# Mutating a minibinder against a BrnT family toxin

The target is a bacterial BrnT family toxin.

Target sequence: MCVGQVVFEWNNEKNAKNKKKHGVDFEEAITIFFNMPLRVVFDPDHSEKEDRYIAIGISIKSRTLVVVHCESEDGKLVRIISARKATKNEAKILLGE

Starting binder sequence: MISPKEKQLILIFSEEAADAFARFMKLQRLRARGFGSEEMDREIEELMKIAKADFEKQSKHLQ

Predicted starting complex, target first:
């Protein structure tokens, strides 16, 4: 049987700070990538060293999250940089507005 | 190599499901960078729907 891998990674200290500051653990954050709807936008403000993207989606806890991440070229390695709850205006992005 | 300060979560799928996930993510990035015409954007949206459906089909016993 042929298996494939999808890998999520992060810095443990950044995860702890993010949980304290925003109330979001990165283990919750990655669940948005396996749910619908999901919208990804380019983050030009932080893309000088690496291309950063902002994902907006619905977590396993039924919260709409904004997750800053970067990815490997093949799309199978995702590094989580920060995560927080979306504002009402940001949640509208998922509706195509 | 992962240092002791880093975390990796490795999710195991069939090769087909992992490939479908990767295609979905690549298409999301392509749309996010905004290089296409209106026709190309519609084609990207259709390809994203196909990739997501393929992922769901290939991974449904993991639900």
């Amino acid at each position: 049987m042929c298996v494939g891998q999808v890998v999520f990674e992060w810095n443990n200290e950044k995860n702890a700070k993010n949980k304290k500051k925003h109330g979001v653990d990165f283990e919750e954050a990655i669940t948005i990538f396996f749910n619908m709807p999901l919208r990804v936008v380019f983050d030009p403000d932080h893309s000088e060293k690496e291309d950063r993207y902002i994902a907006i989606g619905i977590s396993i806890k039924s919260r709409t999250l904004v997750v800053v991440h970067c990815e490997s070229e093949d799309g199978k390695l995702v590094r989580i940089i920060s995560a927080r709850k979306a504002t009402k205006n940001e949640a509208k992005i998922l509706l195509g507005e | 190599m992962i240092s002791p300060k880093e975390k990796q979560l490795i999710l195991i799928f069939s090769e087909e499901a992992a490939d479908a996930f990767a295609r979905f993510m690549k298409l999301q990035r392509l749309r996010a960078r905004g290089f296409g015409s209106e026709e190309m954007d519609r084609e990207i949206e259709e390809l994203m729907k196909i990739a997501k459906a393929d992922f769901e089909k290939q991974s449904k016993h993991l639900q």

All structures here, and all gains, losses and ties in binding, are computed estimates rather than measurements.

1. Q: Verdict on L11F in the binder's strand? A: Predicted neutral. Like leucine, phenylalanine makes a backbone hydrogen bond with target V6 and rests against target F8 and F34. The larger ring also reaches target I30, but this hydrophobic patch seems content with either side chain. The starting binder remains the best design so far.

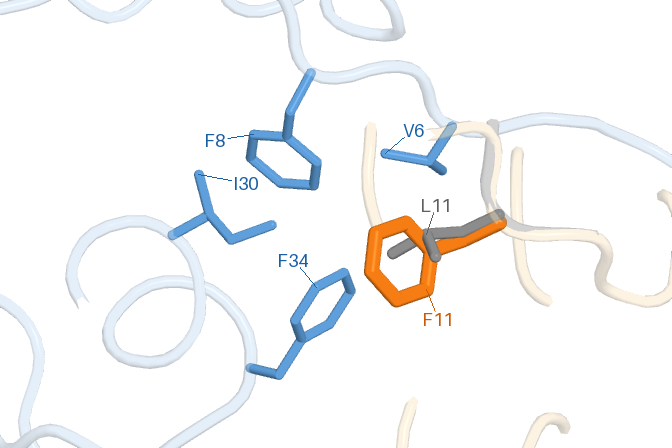
L11F beside target V6, F8, I30 and F34, with the old side chain gray, the new one orange and target residues blue. Only one of the repeated predictions is pictured each time, with dashes for its possible hydrogen bonds; some don't hold up in repeat predictions, and the text doesn't count them.

2. Q: Which direction does affinity move with A18E, in the binder's first helix? A: Downward, by prediction, so alanine stays. Alanine sits against target G4. Glutamate adds a hydrogen bond to the backbone of target Q5 and a salt bridge with target K76, but binder E15 loses its backbone bond to target C2. The longer side chain may crowd a close fit.

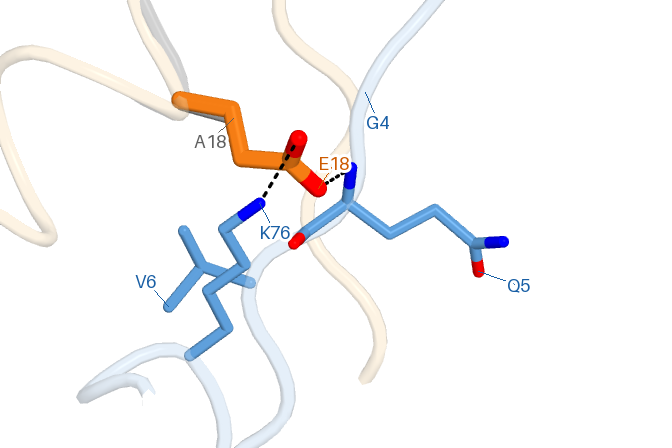
A18E with target G4, Q5, V6 and K76.

3. Q: What's the effect of the strand mutation K7F on binding? A: Neutral, as computed, and it is not kept. Both residues pair with the backbone of target W10 and lie against that residue. An aromatic ring apparently offers little that lysine's long hydrocarbon stem does not.

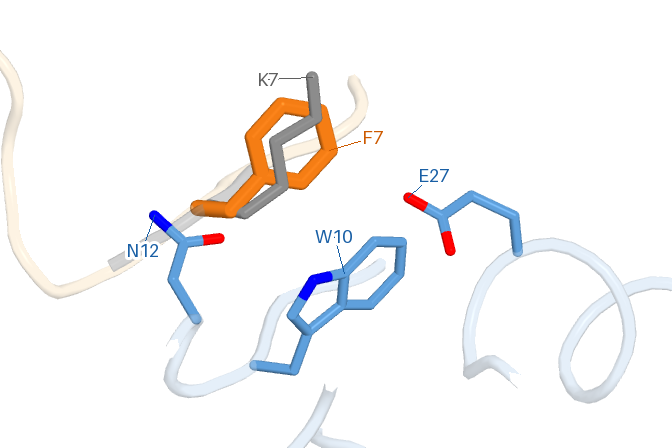
K7F with target W10, N12 and E27.

4. Q: Could you say whether E15P, early in the first helix, is likely to hurt the interaction? A: No, predicted binding stays about the same. Proline, which has no backbone NH, loses the hydrogen bond with target C2 but adds contact with target V3. The changes may offset each other, and glutamate stays.

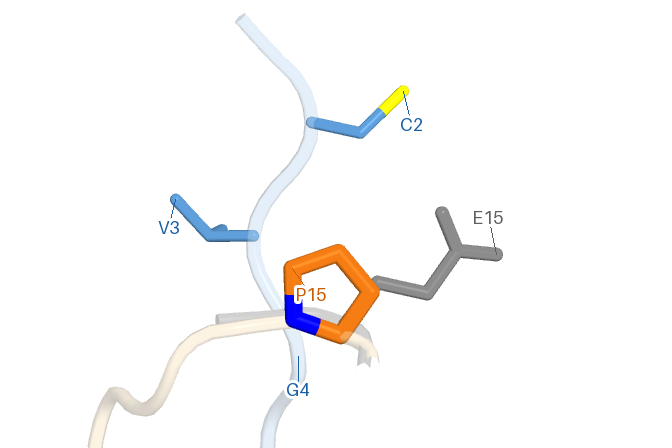
E15P with target C2, V3 and G4.

5. Q: Tell me whether the mutant with I2K, F13L, Q28R and K52R gains or loses affinity. A: It loses predicted affinity and is dropped. In the strand, binder L13 no longer reaches target F34, while binder R28 gives up glutamine's hydrogen bond to the backbone of target V40. Binder position 2 still has no lasting contact, and position 52 still meets target M36. Lost aromatic packing is a plausible cause, though no mutation is isolated.

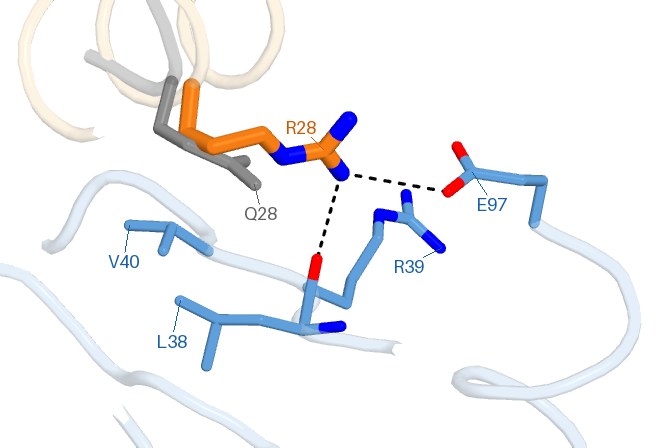
Q28R with target L38, R39, V40 and E97.

6. Q: Verdict on Q28L, in the first helix? A: Strongly beneficial, by prediction, and this becomes the best design so far. Glutamine hydrogen-bonds to the backbone of target L38 and V40, whereas leucine nestles against these hydrophobic residues. Binder F21 also shifts from target F33 toward F8 and V78. Covering a nonpolar patch probably pays better here than making hydrogen bonds that water could supply.

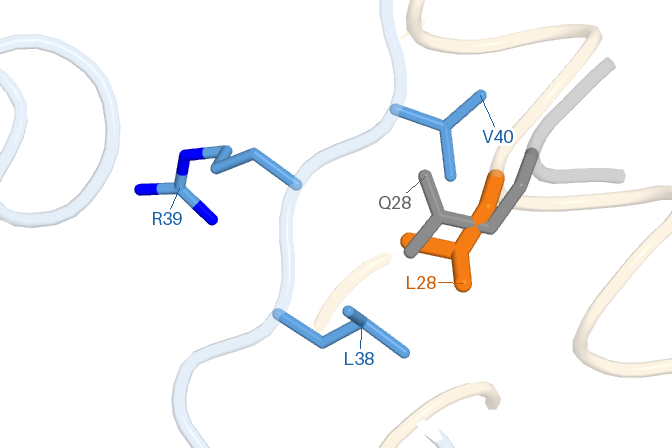
Q28L with target L38, R39 and V40.

7. Q: Which direction does affinity move with M1N, K7R, L11F and E15K together? A: Upward, as modelled, and all four are carried forward. Binder R7 adds a salt bridge with target E27, binder F11 reaches target I30, and binder K15 forms a backbone bond with target C2. Binder N1, like methionine, holds no steady contact. The new charge pair is an appealing explanation, since L11F alone is neutral in mutant 1, but the credit belongs to the group.

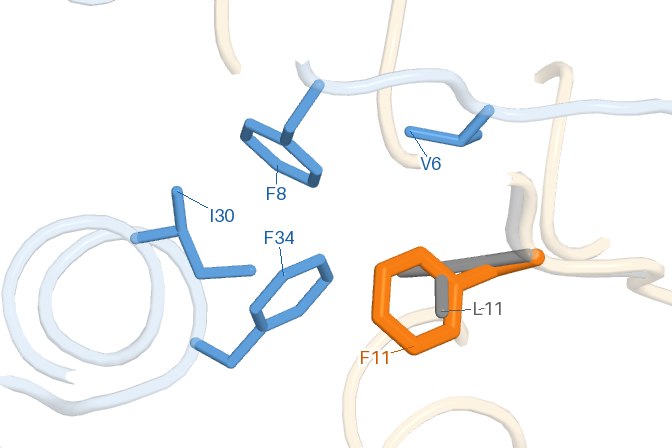
L11F with target V6, F8, I30 and F34.

8. Q: What's the effect of F13Y, M25K and F55L on binding, in brief? A: Strongly negative in the prediction, so none is kept. Binder Y13 loses the backbone bond with target G4 and the packing against target V6 and F34, perhaps because its hydroxyl suits that nonpolar site poorly. Binder L55 loses target T31. Binder K25 gains a hydrogen bond to target H69 and a salt bridge with target E71, which do not rescue the combination.

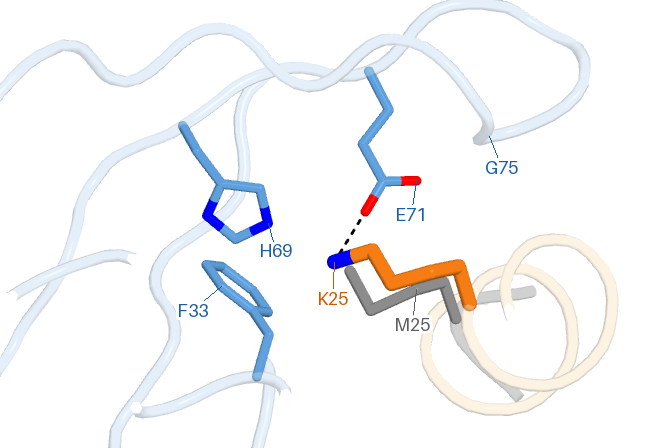
M25K with target F33, H69, E71 and G75.

9. Q: Is K5G, in the loop before the strand, likely to hurt the interaction? A: No, it is expected to stay much the same, and lysine is retained. This position holds target N12 through its backbone, which glycine does too, so the side chain seems dispensable.

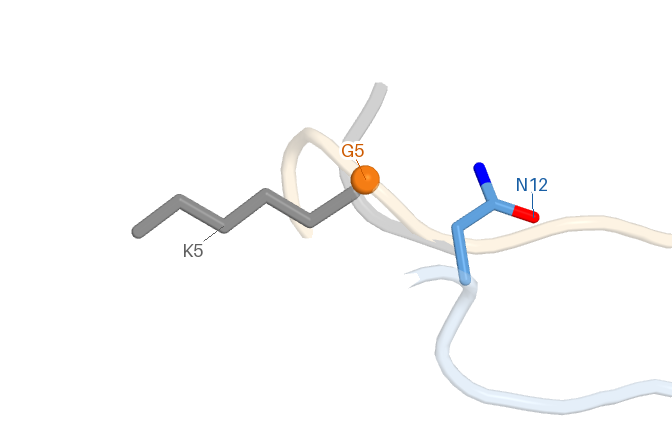
K5G with target N12.

10. Q: Tell me whether the A22G mutant gains or loses affinity. A: Neither; computed affinity is about unchanged, and the mutant is set aside. Without its methyl group, this first-helix position only grazes target G75 and K76. Binder M25 now meets target G75 and binder F21 meets target F33, which may compensate.

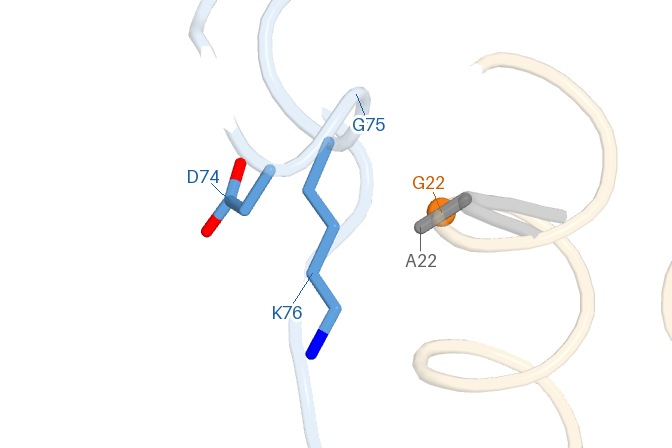
A22G with target D74, G75 and K76.

11. Q: Verdict on R29E, A32M, F55V and L62I? A: Predicted to be highly detrimental, so all are dropped. Reversing the charge at binder position 29 removes the salt bridge with target E71 and probably creates repulsion. Binder V55 loses target T31, and position 62 loses its faint touch on target E27. Binder M32 adds contact with target F42 and Y53. The charge reversal is a likely culprit, but is not tested alone.

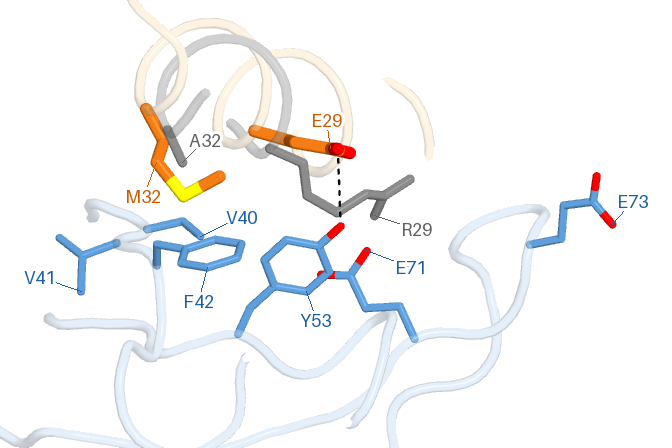
A32M and R29E with target V40, V41, F42, Y53, E71 and E73.

12. Q: Which direction does affinity move with E6K, F11I and A22G? A: Downward, as computed, and the best design so far stands. Binder K6 slips away from target N11, and binder I11 falls short of target I30. Binder G22 again only skims the target. Since A22G alone is neutral, suspicion falls on the strand mutations.

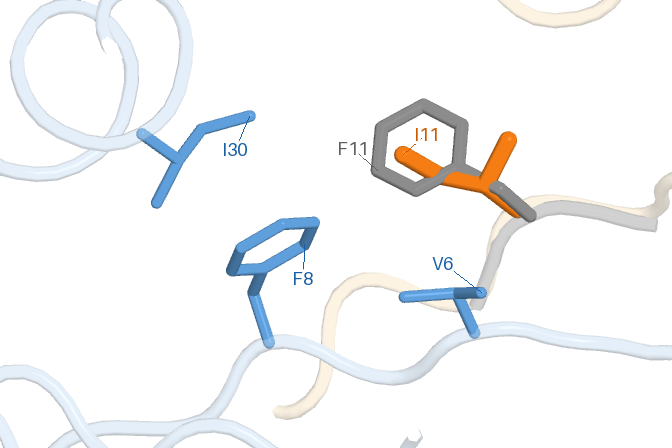
F11I with target V6, F8 and I30.

13. Q: What's the effect of K52N, in the second helix? A: Negative for predicted binding, so lysine stays. Lysine lies along target F34 and hydrogen-bonds to target N35, whereas asparagine merely brushes F34. Nearby binder M48 and A51 also lose contacts. Asparagine is probably too short to span the gap.

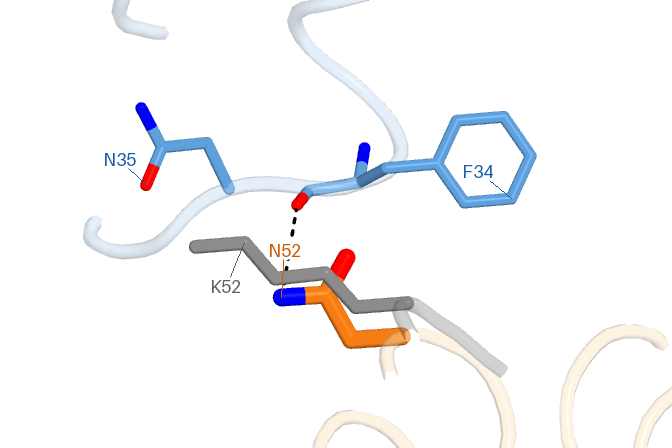
K52N with target F34 and N35.

14. Q: Could you let me know whether K5G, I10V, F11L and A22G are likely to hurt the interaction? A: No, modelled binding is about the same, and the mutant is not adopted. Binder G5 keeps a backbone bond with target N12, and binder V10 still covers target Q5 and V7. Binder L11 trades target I30 for F34, while binder G22 loosens as before. With its backbone pairing intact, the strand seems to tolerate these hydrophobic swaps.

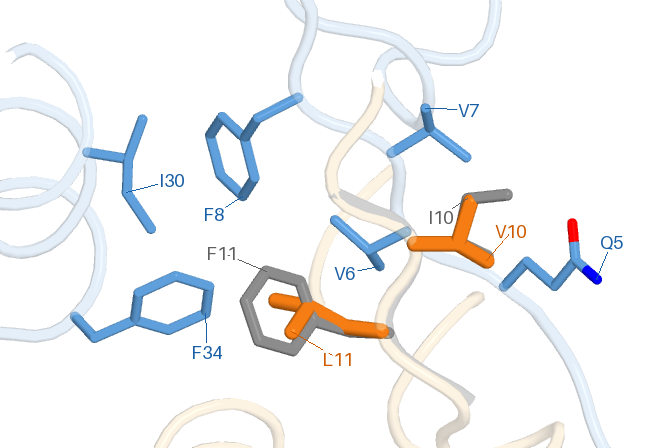
F11L and I10V with target Q5, V6, V7, F8, I30 and F34.

15. Q: Tell me whether the mutant with F11Y, F13M, F24H and L28M gains or loses affinity. A: It loses a great deal of predicted affinity and is discarded. Binder M13 gives up target F34, and neighboring binder I12 loses target V3 and Q5. Binder Y11 keeps phenylalanine's contacts, H24 remains marginal, and M28 adds target R39. Position 13 is again suspect, though contacts alone do not explain so large a drop.

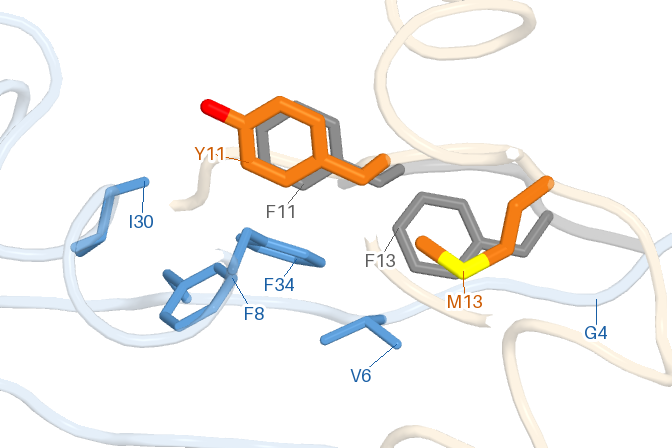
F11Y and F13M with target G4, V6, F8, I30 and F34.

16. Q: Verdict on L9V, A22G and F24M? A: Predicted beneficial, and all three enter the best design so far. Binder V9 keeps the backbone bond with target F8 and the contact with target W10, while exchanging charged target E27 for hydrophobic I30. Binder G22 and M24 hardly meet the target, though binder F21, M25 and K26 gain contacts. Valine's preference for strands may help, but its share is not isolated.

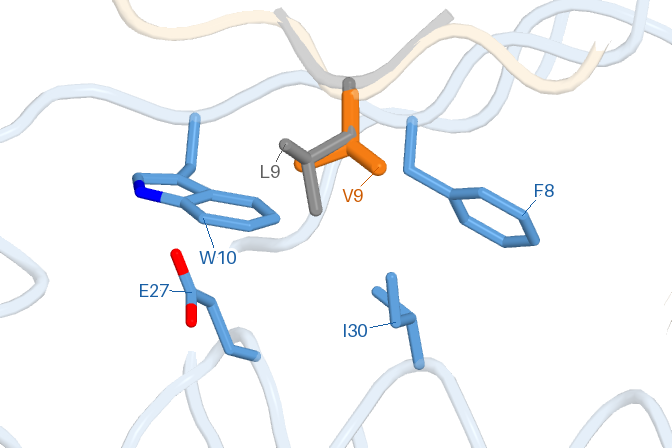
L9V with target F8, W10, E27 and I30.

17. Q: Which direction does affinity move with K5L? A: Nowhere much; the prediction stays put, and so does lysine. Leucine makes the same backbone bond with target N12. As with glycine, the side chain at this loop position appears to matter little.

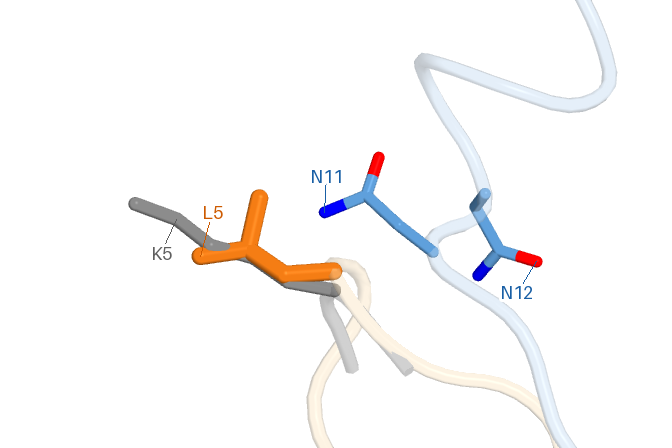
K5L with target N11 and N12.

18. Q: What's the effect of P4S, R7E, A18L and M48I on binding? A: Negative, as modelled, so none is carried forward. Binder S4 loses the hydrogen bond to target N12, binder E7 loses the salt bridge with target E27, and binder I48 loses target F33. Binder L18 reaches target K76, whose salt bridge with binder D19 disappears. That echoes the crowding suspected for A18E, though any of these losses could contribute.

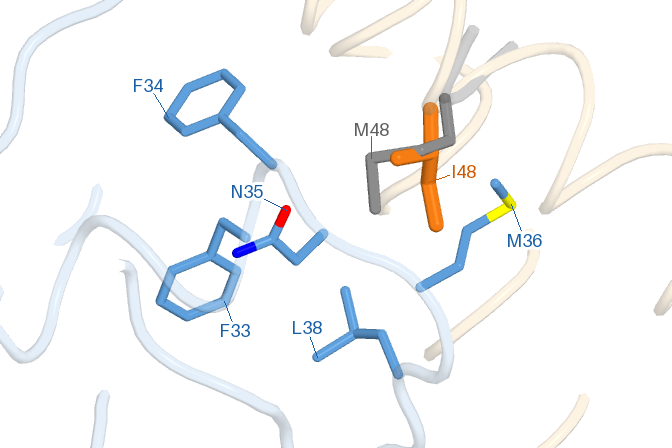
M48I with target F33, F34, N35, M36 and L38.

19. Q: Are E6D, F13M, M24L and L28I likely to hurt the interaction? A: Yes, they are predicted to weaken it and are dropped. Binder D6 keeps the salt bridge with target R79, binder I28 still meets target L38 and V40, and position 24 loses only a glancing contact. Binder M13 again loses target F34, while binder I12 loses target V3 and Q5. The repeated pattern points toward F13M without proving it responsible.

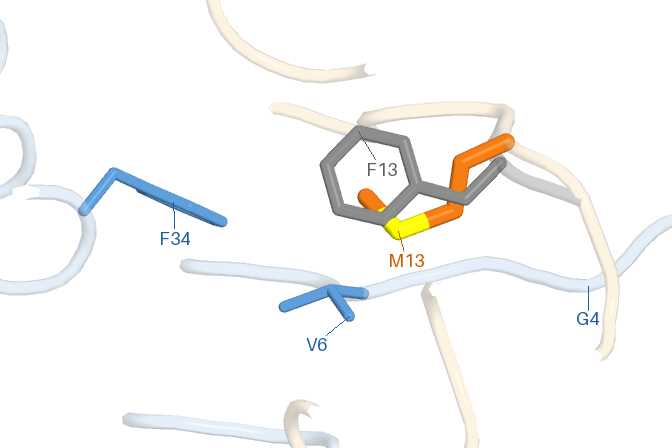
F13M with target G4, V6 and F34.

The best design overall is mutant 16, which is predicted to bind far better than the start. It carries M1N, K7R, L9V, L11F, E15K, A22G, F24M and Q28L, and its interface is modelled with confidence.

Final binder sequence: NISPKERQVIFIFSKEAADAFGRMMKLLRLRARGFGSEEMDREIEELMKIAKADFEKQSKHLQ

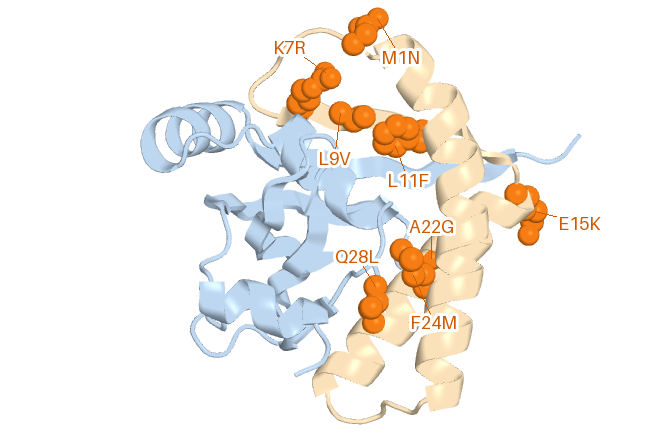
The final complex, with the target pale blue, the binder pale orange and side chains that differ from the start as orange spheres.

Against this target, the predictions favor a binder strand whose positions 7, 9, 11 and 13 pair with the backbone of target W10, F8, V6 and G4. Hydrophobic side chains suit its face toward target I30 and F34: valine at 9, phenylalanine or leucine at 11, and phenylalanine at 13. Every mutant replacing binder F13 fares worse, although each carries other mutations too. Binder positions 5 and 15 tolerate varied side chains.

In the helices, the clearest predicted gain comes from leucine at binder position 28, against target L38 and V40. Binder F21, M25, M48 and F55 cover the surface around target F33 and F34. Position 18 favors small alanine, and position 52 favors lysine's reach. The favored design also pairs binder E6, R7, D19, R29 and R33 with the opposite charges of target R79, E27, K76, E71 and D51, respectively.

The predictions argue against bulk at binder position 18 and a short side chain at 52. On the weaker evidence of combined mutations, they also discourage replacing binder F13 or reversing the charges at positions 6, 7 and 29.